# Reshaping a nanobody against a BACON domain-containing protein

An arginine stood out from one strand of the target, a BACON domain-containing protein from Bacteroides, placing a positive charge near a polar loop and a patch of aromatic and aliphatic side chains. The starting nanobody was modelled across this site.

Target sequence: MKKISFIFMLFWAAGGILAGCDNTLDGSGTYEPLYLEVAVSDSLGNTYTGDSIVIPTDKNKIIFDISTNSGWRASRENKVGLNGWLSIPSKAAGGGDAVITSTVVANLTSKDKKVYYYILTTDSAVVRKIVIVQPHPSKQ

Starting nanobody: QVQLVESGGGLVRTGGSLRLSCAASGSIDGDTDFKWYRQAPGLQREWIATIGFLGGAYYASSVEGRFTGSRENEETVYLYLNNLEPEDTAVYYCEVLYLRNLRSYWGQGTQVTVSS

Backbone model:
Amino acid sequence: MKKISFIFMLFWAAGGILAGCDNTLDGSGTYEPLYLEVAVSDSLGNTYTGDSIVIPTDKNKIIFDISTNSGWRASRENKVGLNGWLSIPSKAAGGGDAVITSTVVANLTSKDKKVYYYILTTDSAVVRKIVIVQPHPSKQ
Amino acid sequence: QVQLVESGGGLVRTGGSLRLSCAASGSIDGDTDFKWYRQAPGLQREWIATIGFLGGAYYASSVEGRFTGSRENEETVYLYLNNLEPEDTAVYYCEVLYLRNLRSYWGQGTQVTVSS
């Protein structure tokens, strides 16, 4: 995990050999492009797609399954009033594939709650921005 | 529209230090990363550092341990260049990246020249 990030940076630093440095230098000289993919699910059995997700009003844990050939960073929007509702990422940075989570308190208020959540490569070249919305409870 | 101005470049001898700054014109509203790059003559532009909106700093391996980034406020970041070598000679650029819409804006660059 930690070594994947260093190996990736070494390939970039040595990628100067320059056109062809990669772990699959086989005469084609191809280098695997930087990628970052994030699959989003929760502890209540839901899966999510897209850049804006609507989660249940209930207490929850949002699960981010990170797949990347890079170092990565994760952060939640820094905004007053978010503390105590949706936690910062369980891990703020790492290298290669990882699973991180954020806990969510049930929304017992009369207003929907919203946050911007960011998962990105260490150099910020690939960014996954996710808007998370937790609706207020509906009246029956 | 945001404009960035880098400053603090100049001529310095090997082993010396410089502080670069990058200042935005006007207010920055929103979650932004500031990123530092450099471009030596005849080479491709190289990412060297990112200073996140929460103040965390991240570095390319080529400069880690020698360069330190910091964020004074939402509009201004610094890059401290220590233990400089001739290979660090380049034009240094900053970029601000707005995370909510993925738009970025660039400064004009500041020249750093390291003599032996």
């Amino acid at each position: 995990m930690k070594k994947i990030s260093f190996i990736f940076m070494l390939f970039w630093a040595a990628g100067g050999i320059l056109a062809g440095c990669d772990n699959t230098l086989d005469g084609s000289g191809t280098y695997e492009p930087l990628y970052l993919e994030v699959a989003v699910s929760d502890s209540l059995g839901n899966t999510y797609t897209g850049d804006s997700i609507v989660i249940p009003t209930d207490k929850n844990k949002i699960i981010f399954d990170i797949s990347t050939n890079s170092g990565w960073r994760a952060s939640r929007e820094n905004k007053v009033g978010l503390n105590g509702w949706l936690s910062i990422p369980s891990k703020a940075a790492g290298g290669g594939d990882a699973v991180i989570t954020s806990t969510v308190v049930a929304n017992l208020t009369s207003k929907d709650k919203k946050v911007y959540y960011y998962i990105l490569t260490t150099d910020s070249a690939v960014v996954r921005k996710i808007v998370i919305v937790q609706p207020h409870p509906s009246k029956q | 529209q945001v404009q960035l101005v880098e400053s603090g470049g100049g001529l310095v001898r090997t082993g010396g230090s410089l502080r670069l700054s990058c200042a935005a014109s006007g207010s920055i509203d929103g979650d932004t990363d500031f990123k530092w790059y450099r471009q030596a003559p005849g080479l491709q532009r190289e990412w060297i550092a990112t200073i996140g909106f929460l103040g965390g700093a991240y570095y390319a391996s080529s400069v880690e341990g020698r360069f330190t980034g910091s964020r004074e406020n939402e509009e201004t970041v610094y890059l401290y260049l220590n233990n400089l070598e001739p290979e660090d000679t380049a034009v240094y650029y900053c970029e601000v990246l707005y995370l909510r819409n993925l738009r970025s804006y660039w400064g004009q660059g500041t020249q750093v020249t390291v003599s032996s």

All structures and binding outcomes here came from computation, and none was measured. Residues are numbered sequentially along each chain, without an antibody scheme. Each mutant was made from, and compared with, the parent sequence, meaning the best design up to that point.

## R100V

The binder's CDR3 residue Arg100 formed a salt bridge with target Glu77, rested on Tyr116 and hydrogen-bonded through its backbone to Lys129. Note on R100V: predicted binding went down. In a shifted pose, valine kept the Tyr116 and Lys129 contacts but lost the salt bridge, apparently with nothing to compensate.

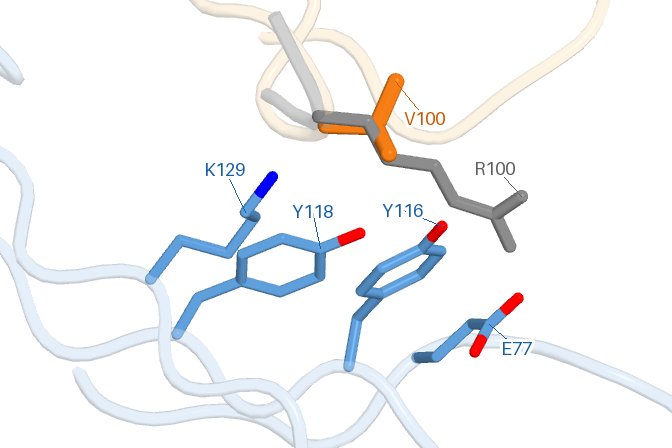
R100V beside target Glu77, Tyr116, Tyr118 and Lys129, with the old side chain gray, the new one orange and target residues blue. These views use one predicted model apiece and draw its polar contacts as dashes; some don't hold up in repeat predictions, and the text doesn't count them.

## T50W+L102Y

Thr50 in CDR2 grazed target Arg73 and the loop from Thr122 to Ser124, while Leu102 in CDR3 lay against target Val127. For T50W+L102Y, predicted binding was far lower. No reliable pose emerged. Tryptophan may have been too bulky beside the loop, although either change could have been responsible.

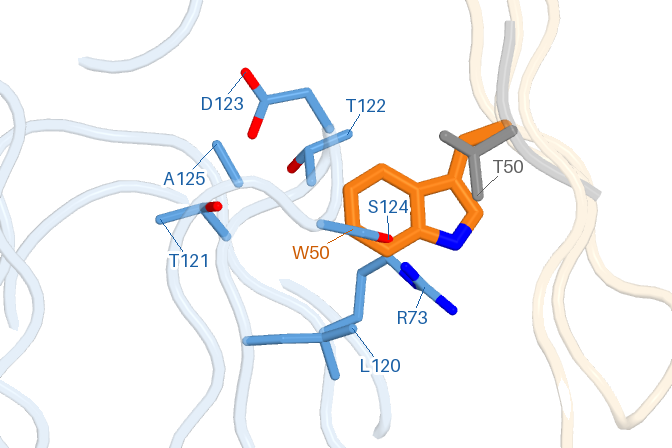
T50W laid onto the parent pose, near target Arg73, Thr122, Asp123 and Ser124.

## K35L+F53D

Lys35 in CDR1 hydrogen-bonded to the backbone of target Asp123 and touched Ser124. Phe53 in CDR2 covered target Ser75, Asn78 and Tyr118. This mutant's modelled engagement faded sharply, leaving no dependable pose. Removing a hydrogen-bond donor while replacing a packing ring with a charge plausibly disturbed both areas.

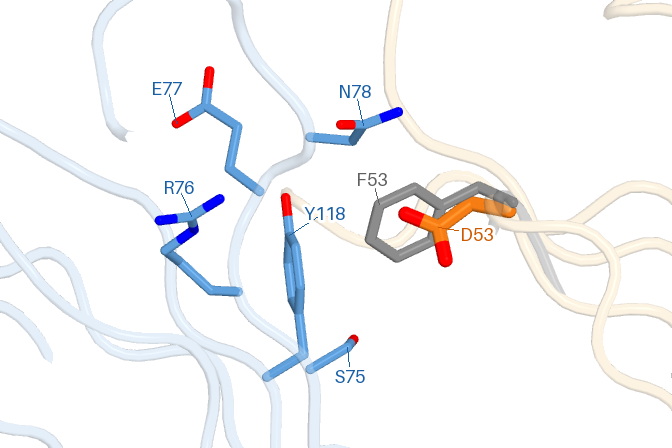
F53D laid onto the parent pose, near target Ser75, Asn78 and Tyr118.

## R100D

This change reversed the charge of binder Arg100, the partner of target Glu77, Tyr116 and Lys129. Note on R100D: predicted binding stayed roughly put. The nanobody adopted a different pose, in which Asp100 only brushed target Lys114. The tie therefore said little about how an acid would fare in the original arrangement, and the parent sequence was retained.

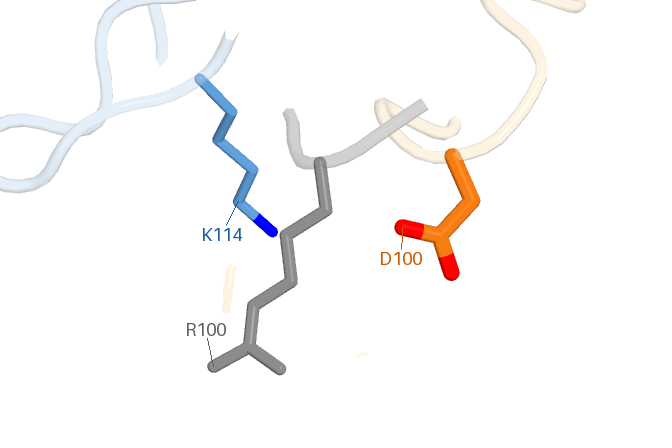
R100D near target Lys114, with the parent binder laid onto the new pose.

## L54N+Y58Q

In CDR2, Leu54 leaned on target Asn78, and Tyr58 on target Arg73 and Thr122. For L54N+Y58Q, computed binding was much lower. The complex could not be placed with confidence. The amides may have been poor substitutes for nonpolar packing surfaces, but their effects were not separated.

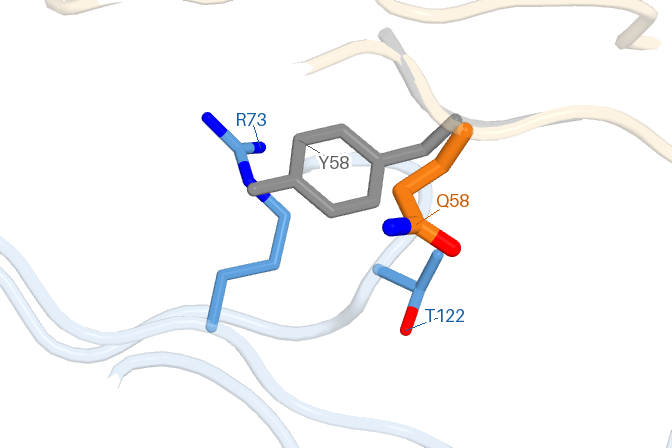
Y58Q laid onto the parent pose, beside target Arg73 and Thr122.

## F53L

Binder Phe53, which contacted target Ser75, Asn78 and Tyr118, became a smaller hydrophobic residue. The F53L mutant's predicted engagement remained about steady. Leucine kept only Tyr118, but the pose shifted so that binder Asp31, Leu54 and Tyr58 gained packing against target Glu77, Ser75 and Ala93, respectively. Those gains may have offset the missing ring. The change was not carried forward.

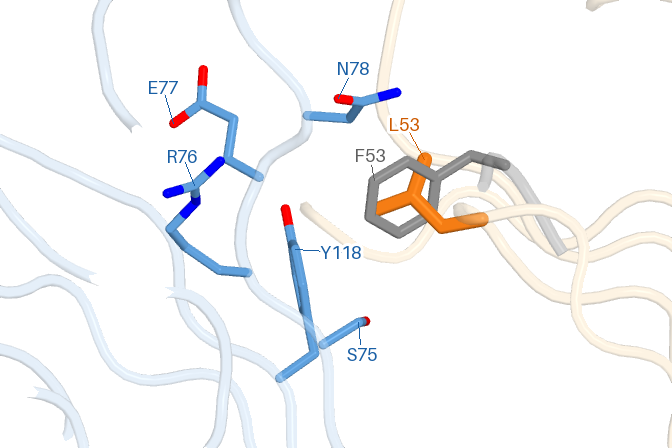
F53L among target Ser75, Glu77, Asn78 and Tyr118.

## F53T+Y58L

Both CDR2 rings were replaced: Phe53, against target Ser75, Asn78 and Tyr118, and Tyr58, against target Arg73 and Thr122. Note on F53T+Y58L: predicted binding went down steeply, with no trustworthy pose. Since leucine had been tolerated at 53, a ring there seemed dispensable. Threonine may have been too small or polar, or the loss of Tyr58 may have mattered more.

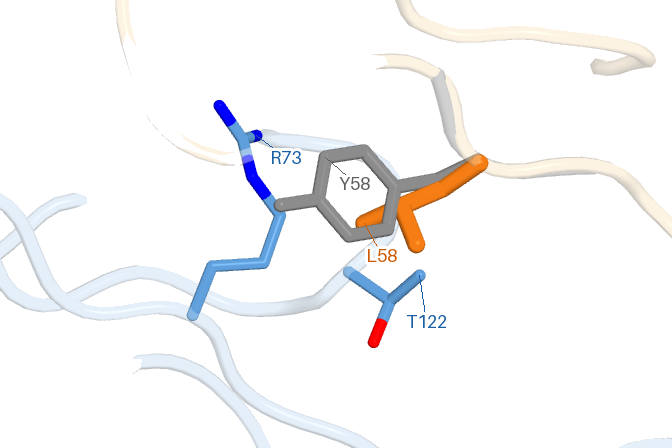
Y58L laid onto the parent pose, beside target Arg73 and Thr122.

## T50N+L54R

Binder Thr50 lightly touched target Arg73 and the Thr122 to Ser124 loop, and binder Leu54 met target Asn78. For T50N+L54R, expected binding was far lower. Without a credible pose, the cause stayed open. A long, charged arginine might have fitted badly at 54, or asparagine might have crowded the loop.

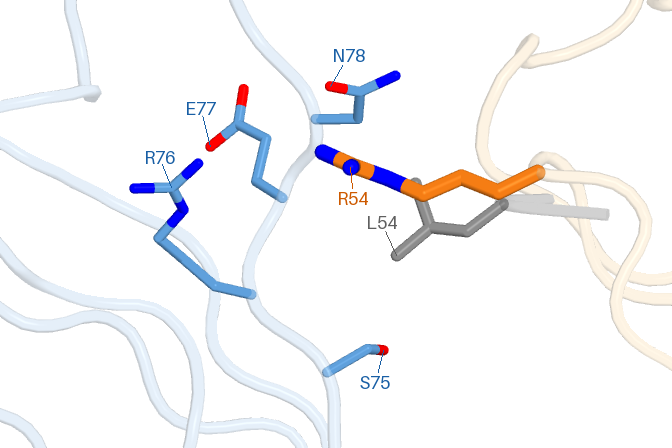
L54R laid onto the parent pose, near target Ser75, Arg76, Glu77 and Asn78.

## D33S

Asp33 in CDR1 made a salt bridge with target Arg73 and a hydrogen bond to target Ser124. The D33S mutant's computed engagement fell away severely, and no convincing pose remained. Here a single change accounted for the loss. Serine can hydrogen-bond but is shorter and uncharged, which suggested that the carboxylate paired with Arg73 anchored the interface.

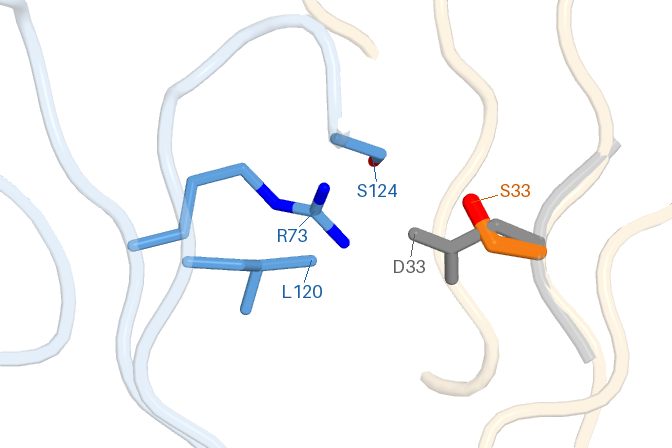
D33S laid onto the parent pose, with target Arg73, Leu120 and Ser124.

## L97R+L99F

In CDR3, Leu97 skimmed target Ser124 and Val127, while Leu99 sat against target Tyr118. Note on L97R+L99F: modelled binding dropped a long way. The new contacts could not be assigned reliably. A charge near the hydrophobic patch, or a rigid ring where leucine had fitted, could each have disrupted packing.

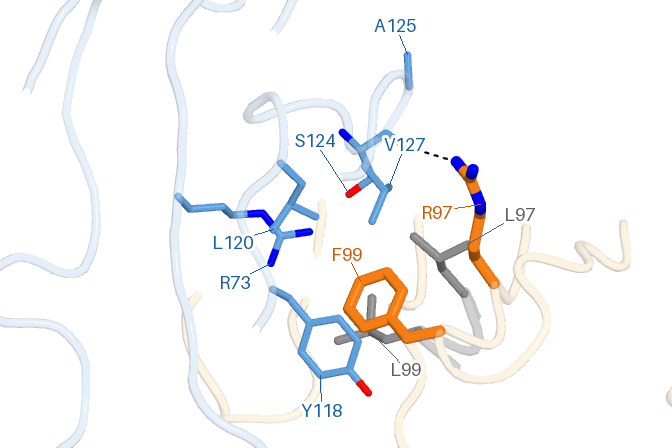
L97R+L99F with target Arg73, Tyr118, Leu120, Ser124 and Val127.

## T32P+N101S

Neither Thr32 in CDR1 nor Asn101 in CDR3 had a persistent contact with the target. For T32P+N101S, predicted binding was higher, and this mutant became the parent sequence. The new residues made no lasting contact either, but the pose shifted and binder Asp31 gained packing against target Glu77. Proline restricts the backbone and may have steadied the loop between Asp31 and Asp33, though its contribution could not be separated from the serine's.

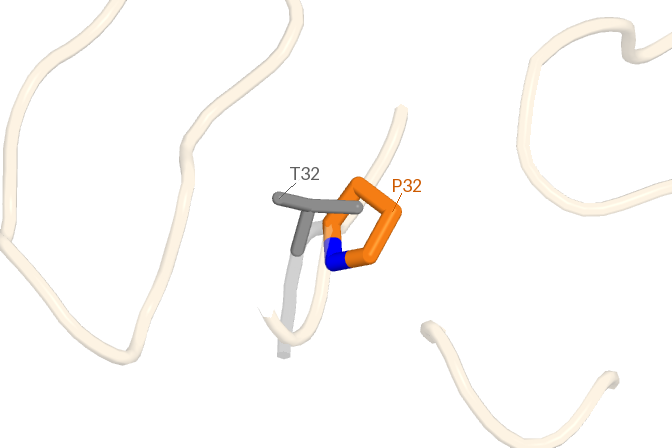
T32P, with no target residue close enough to be drawn.

## A57K+L99M

Ala57 in CDR2 had no consistent target partner, whereas Leu99 in CDR3 now nestled against target Tyr118, Leu120 and Val127. This mutant's predicted engagement weakened greatly, and its pose was uncertain. Flexible methionine may have filled the patch less well than branched leucine, although the added lysine could also have been at fault.

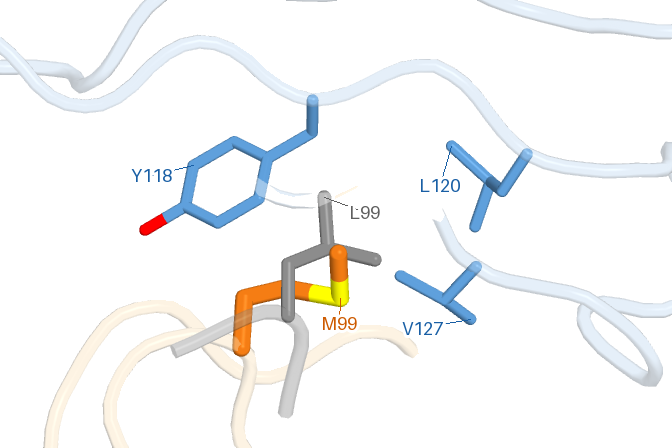
L99M against target Tyr118, Leu120 and Val127.

## G52F

Gly52 in CDR2 made only glancing contact with target Arg73. Note on G52F: computed binding went down. The new ring packed against Arg73, and in the shifted pose binder Thr50 gained a hydrogen bond to the backbone of target Asp123. However, binder Tyr58 lost its packing on Arg73, as did binder Asp31 on target Glu77. The added bulk seemed to displace more useful contacts than it supplied.

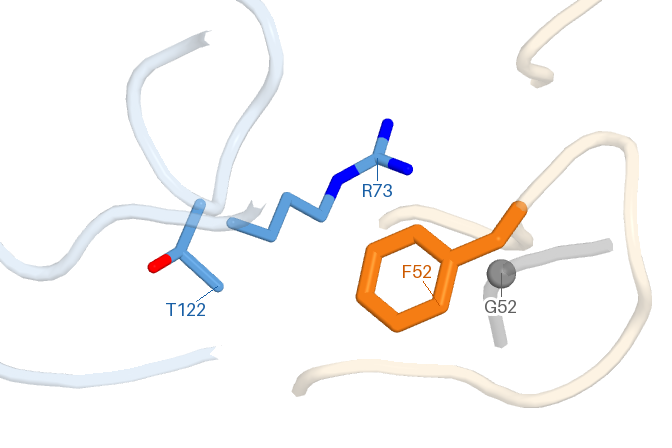
G52F beside target Arg73 and Thr122.

## R100S

Binder Arg100 still paired with target Glu77, touched Tyr116 and bonded through its backbone to Lys129. For R100S, modelled binding was higher, and the change joined the parent sequence. Serine gave up the salt bridge, kept the other contacts and added a backbone hydrogen bond to target Tyr118. As the pose shifted, binder Lys35 bonded to the backbone of target Ser124, and binder Leu102 reached target Lys129. A small polar residue may have allowed a settling that branched valine had not, although valine was tried in an earlier parent sequence.

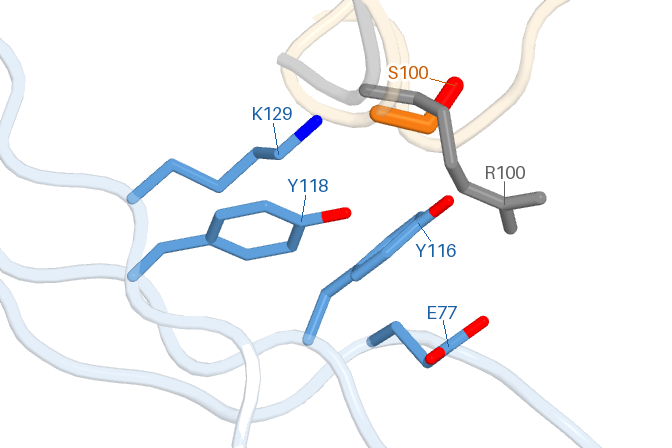
R100S with target Glu77, Tyr116, Tyr118 and Lys129.

## D31I+D33E

Binder Asp31 packed against target Tyr118 and the like-charged Glu77, and hydrogen-bonded to Tyr118 and the Asn78 backbone. Binder Asp33 held target Arg73 and Ser124. The mutant's expected engagement faded drastically, with no well-defined pose. Isoleucine removed a possible repulsion but also the side chain's ability to hydrogen-bond, while glutamate kept the charge at a longer reach. Either could have spoiled a precise polar fit.

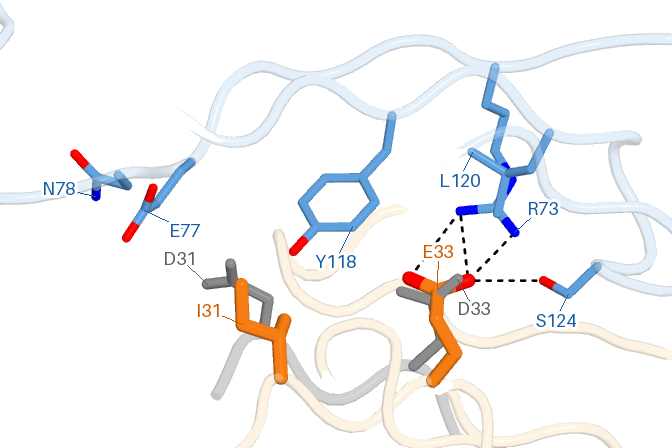
D31I+D33E with target Arg73, Glu77, Asn78, Tyr118 and Ser124.

## T50S+Y98L

Thr50 in CDR2 by now hydrogen-bonded to the backbone of target Asp123, while Tyr98 in CDR3 had no stable target contact. Note on T50S+Y98L: predicted binding went up, and both changes were kept. In a shifted pose, Ser50 bonded to the backbone of target Thr122 instead. Binder Lys35 traded its bonds to the target backbone for one to the Ser124 side chain. Binder Trp47 and Tyr58 gained packing on target Thr122 and Ala93, respectively, while binder Leu99 lost target Leu120. The smaller serine may have eased the fit against the loop, but an indirect effect of Leu98 remained possible.

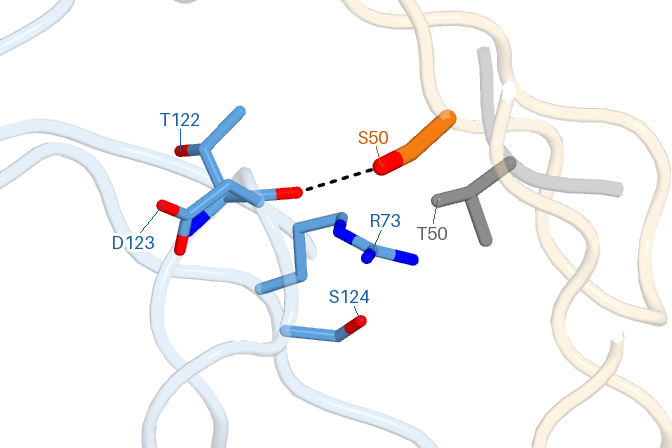
T50S beside target Arg73, Thr122, Asp123 and Ser124.

## T32P+T50S+Y98L+R100S+N101S

The best design combined these changes. Its predicted binding was far better than the starting nanobody's, and its interface was modelled with confidence.

Final sequence: QVQLVESGGGLVRTGGSLRLSCAASGSIDGDPDFKWYRQAPGLQREWIASIGFLGGAYYASSVEGRFTGSRENEETVYLYLNNLEPEDTAVYYCEVLLLSSLRSYWGQGTQVTVSS

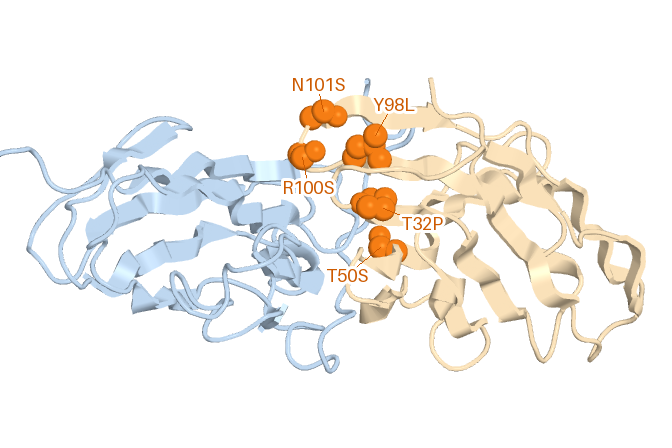
The whole final complex, with the target pale blue, the binder pale orange and the side chains that differ from the start as orange spheres.

## What this target wanted from a binder

The predictions most clearly favored aspartate at binder position 33, facing target Arg73 and Ser124. Around it, the best design used hydrogen-bonding side chains: Asp31 toward target Asn78 and Tyr118, and Lys35 and Ser50 toward the target's Thr122 to Ser124 loop, against which framework Trp47 also packed.

Hydrophobic contacts completed the interface. The predictions accepted phenylalanine or leucine at binder position 53, and favored keeping Tyr58 over target Arg73, Leu99 on target Tyr118 and Leu102 on target Val127, although those three were changed only in pairs. Serine was preferred at binder position 100, even at the cost of a salt bridge. Binder Pro32, Leu98 and Ser101 arrived in favorable pairs without steady target contacts, so neighboring loop positions also deserved attention.

The predictions argued against removing the binder's charge at 33, adding a ring at 52 or placing valine at 100. Less certainly, because the changes came together with others, they disfavored larger residues at 50 and polar or charged replacements for the hydrophobic side chains of CDR2.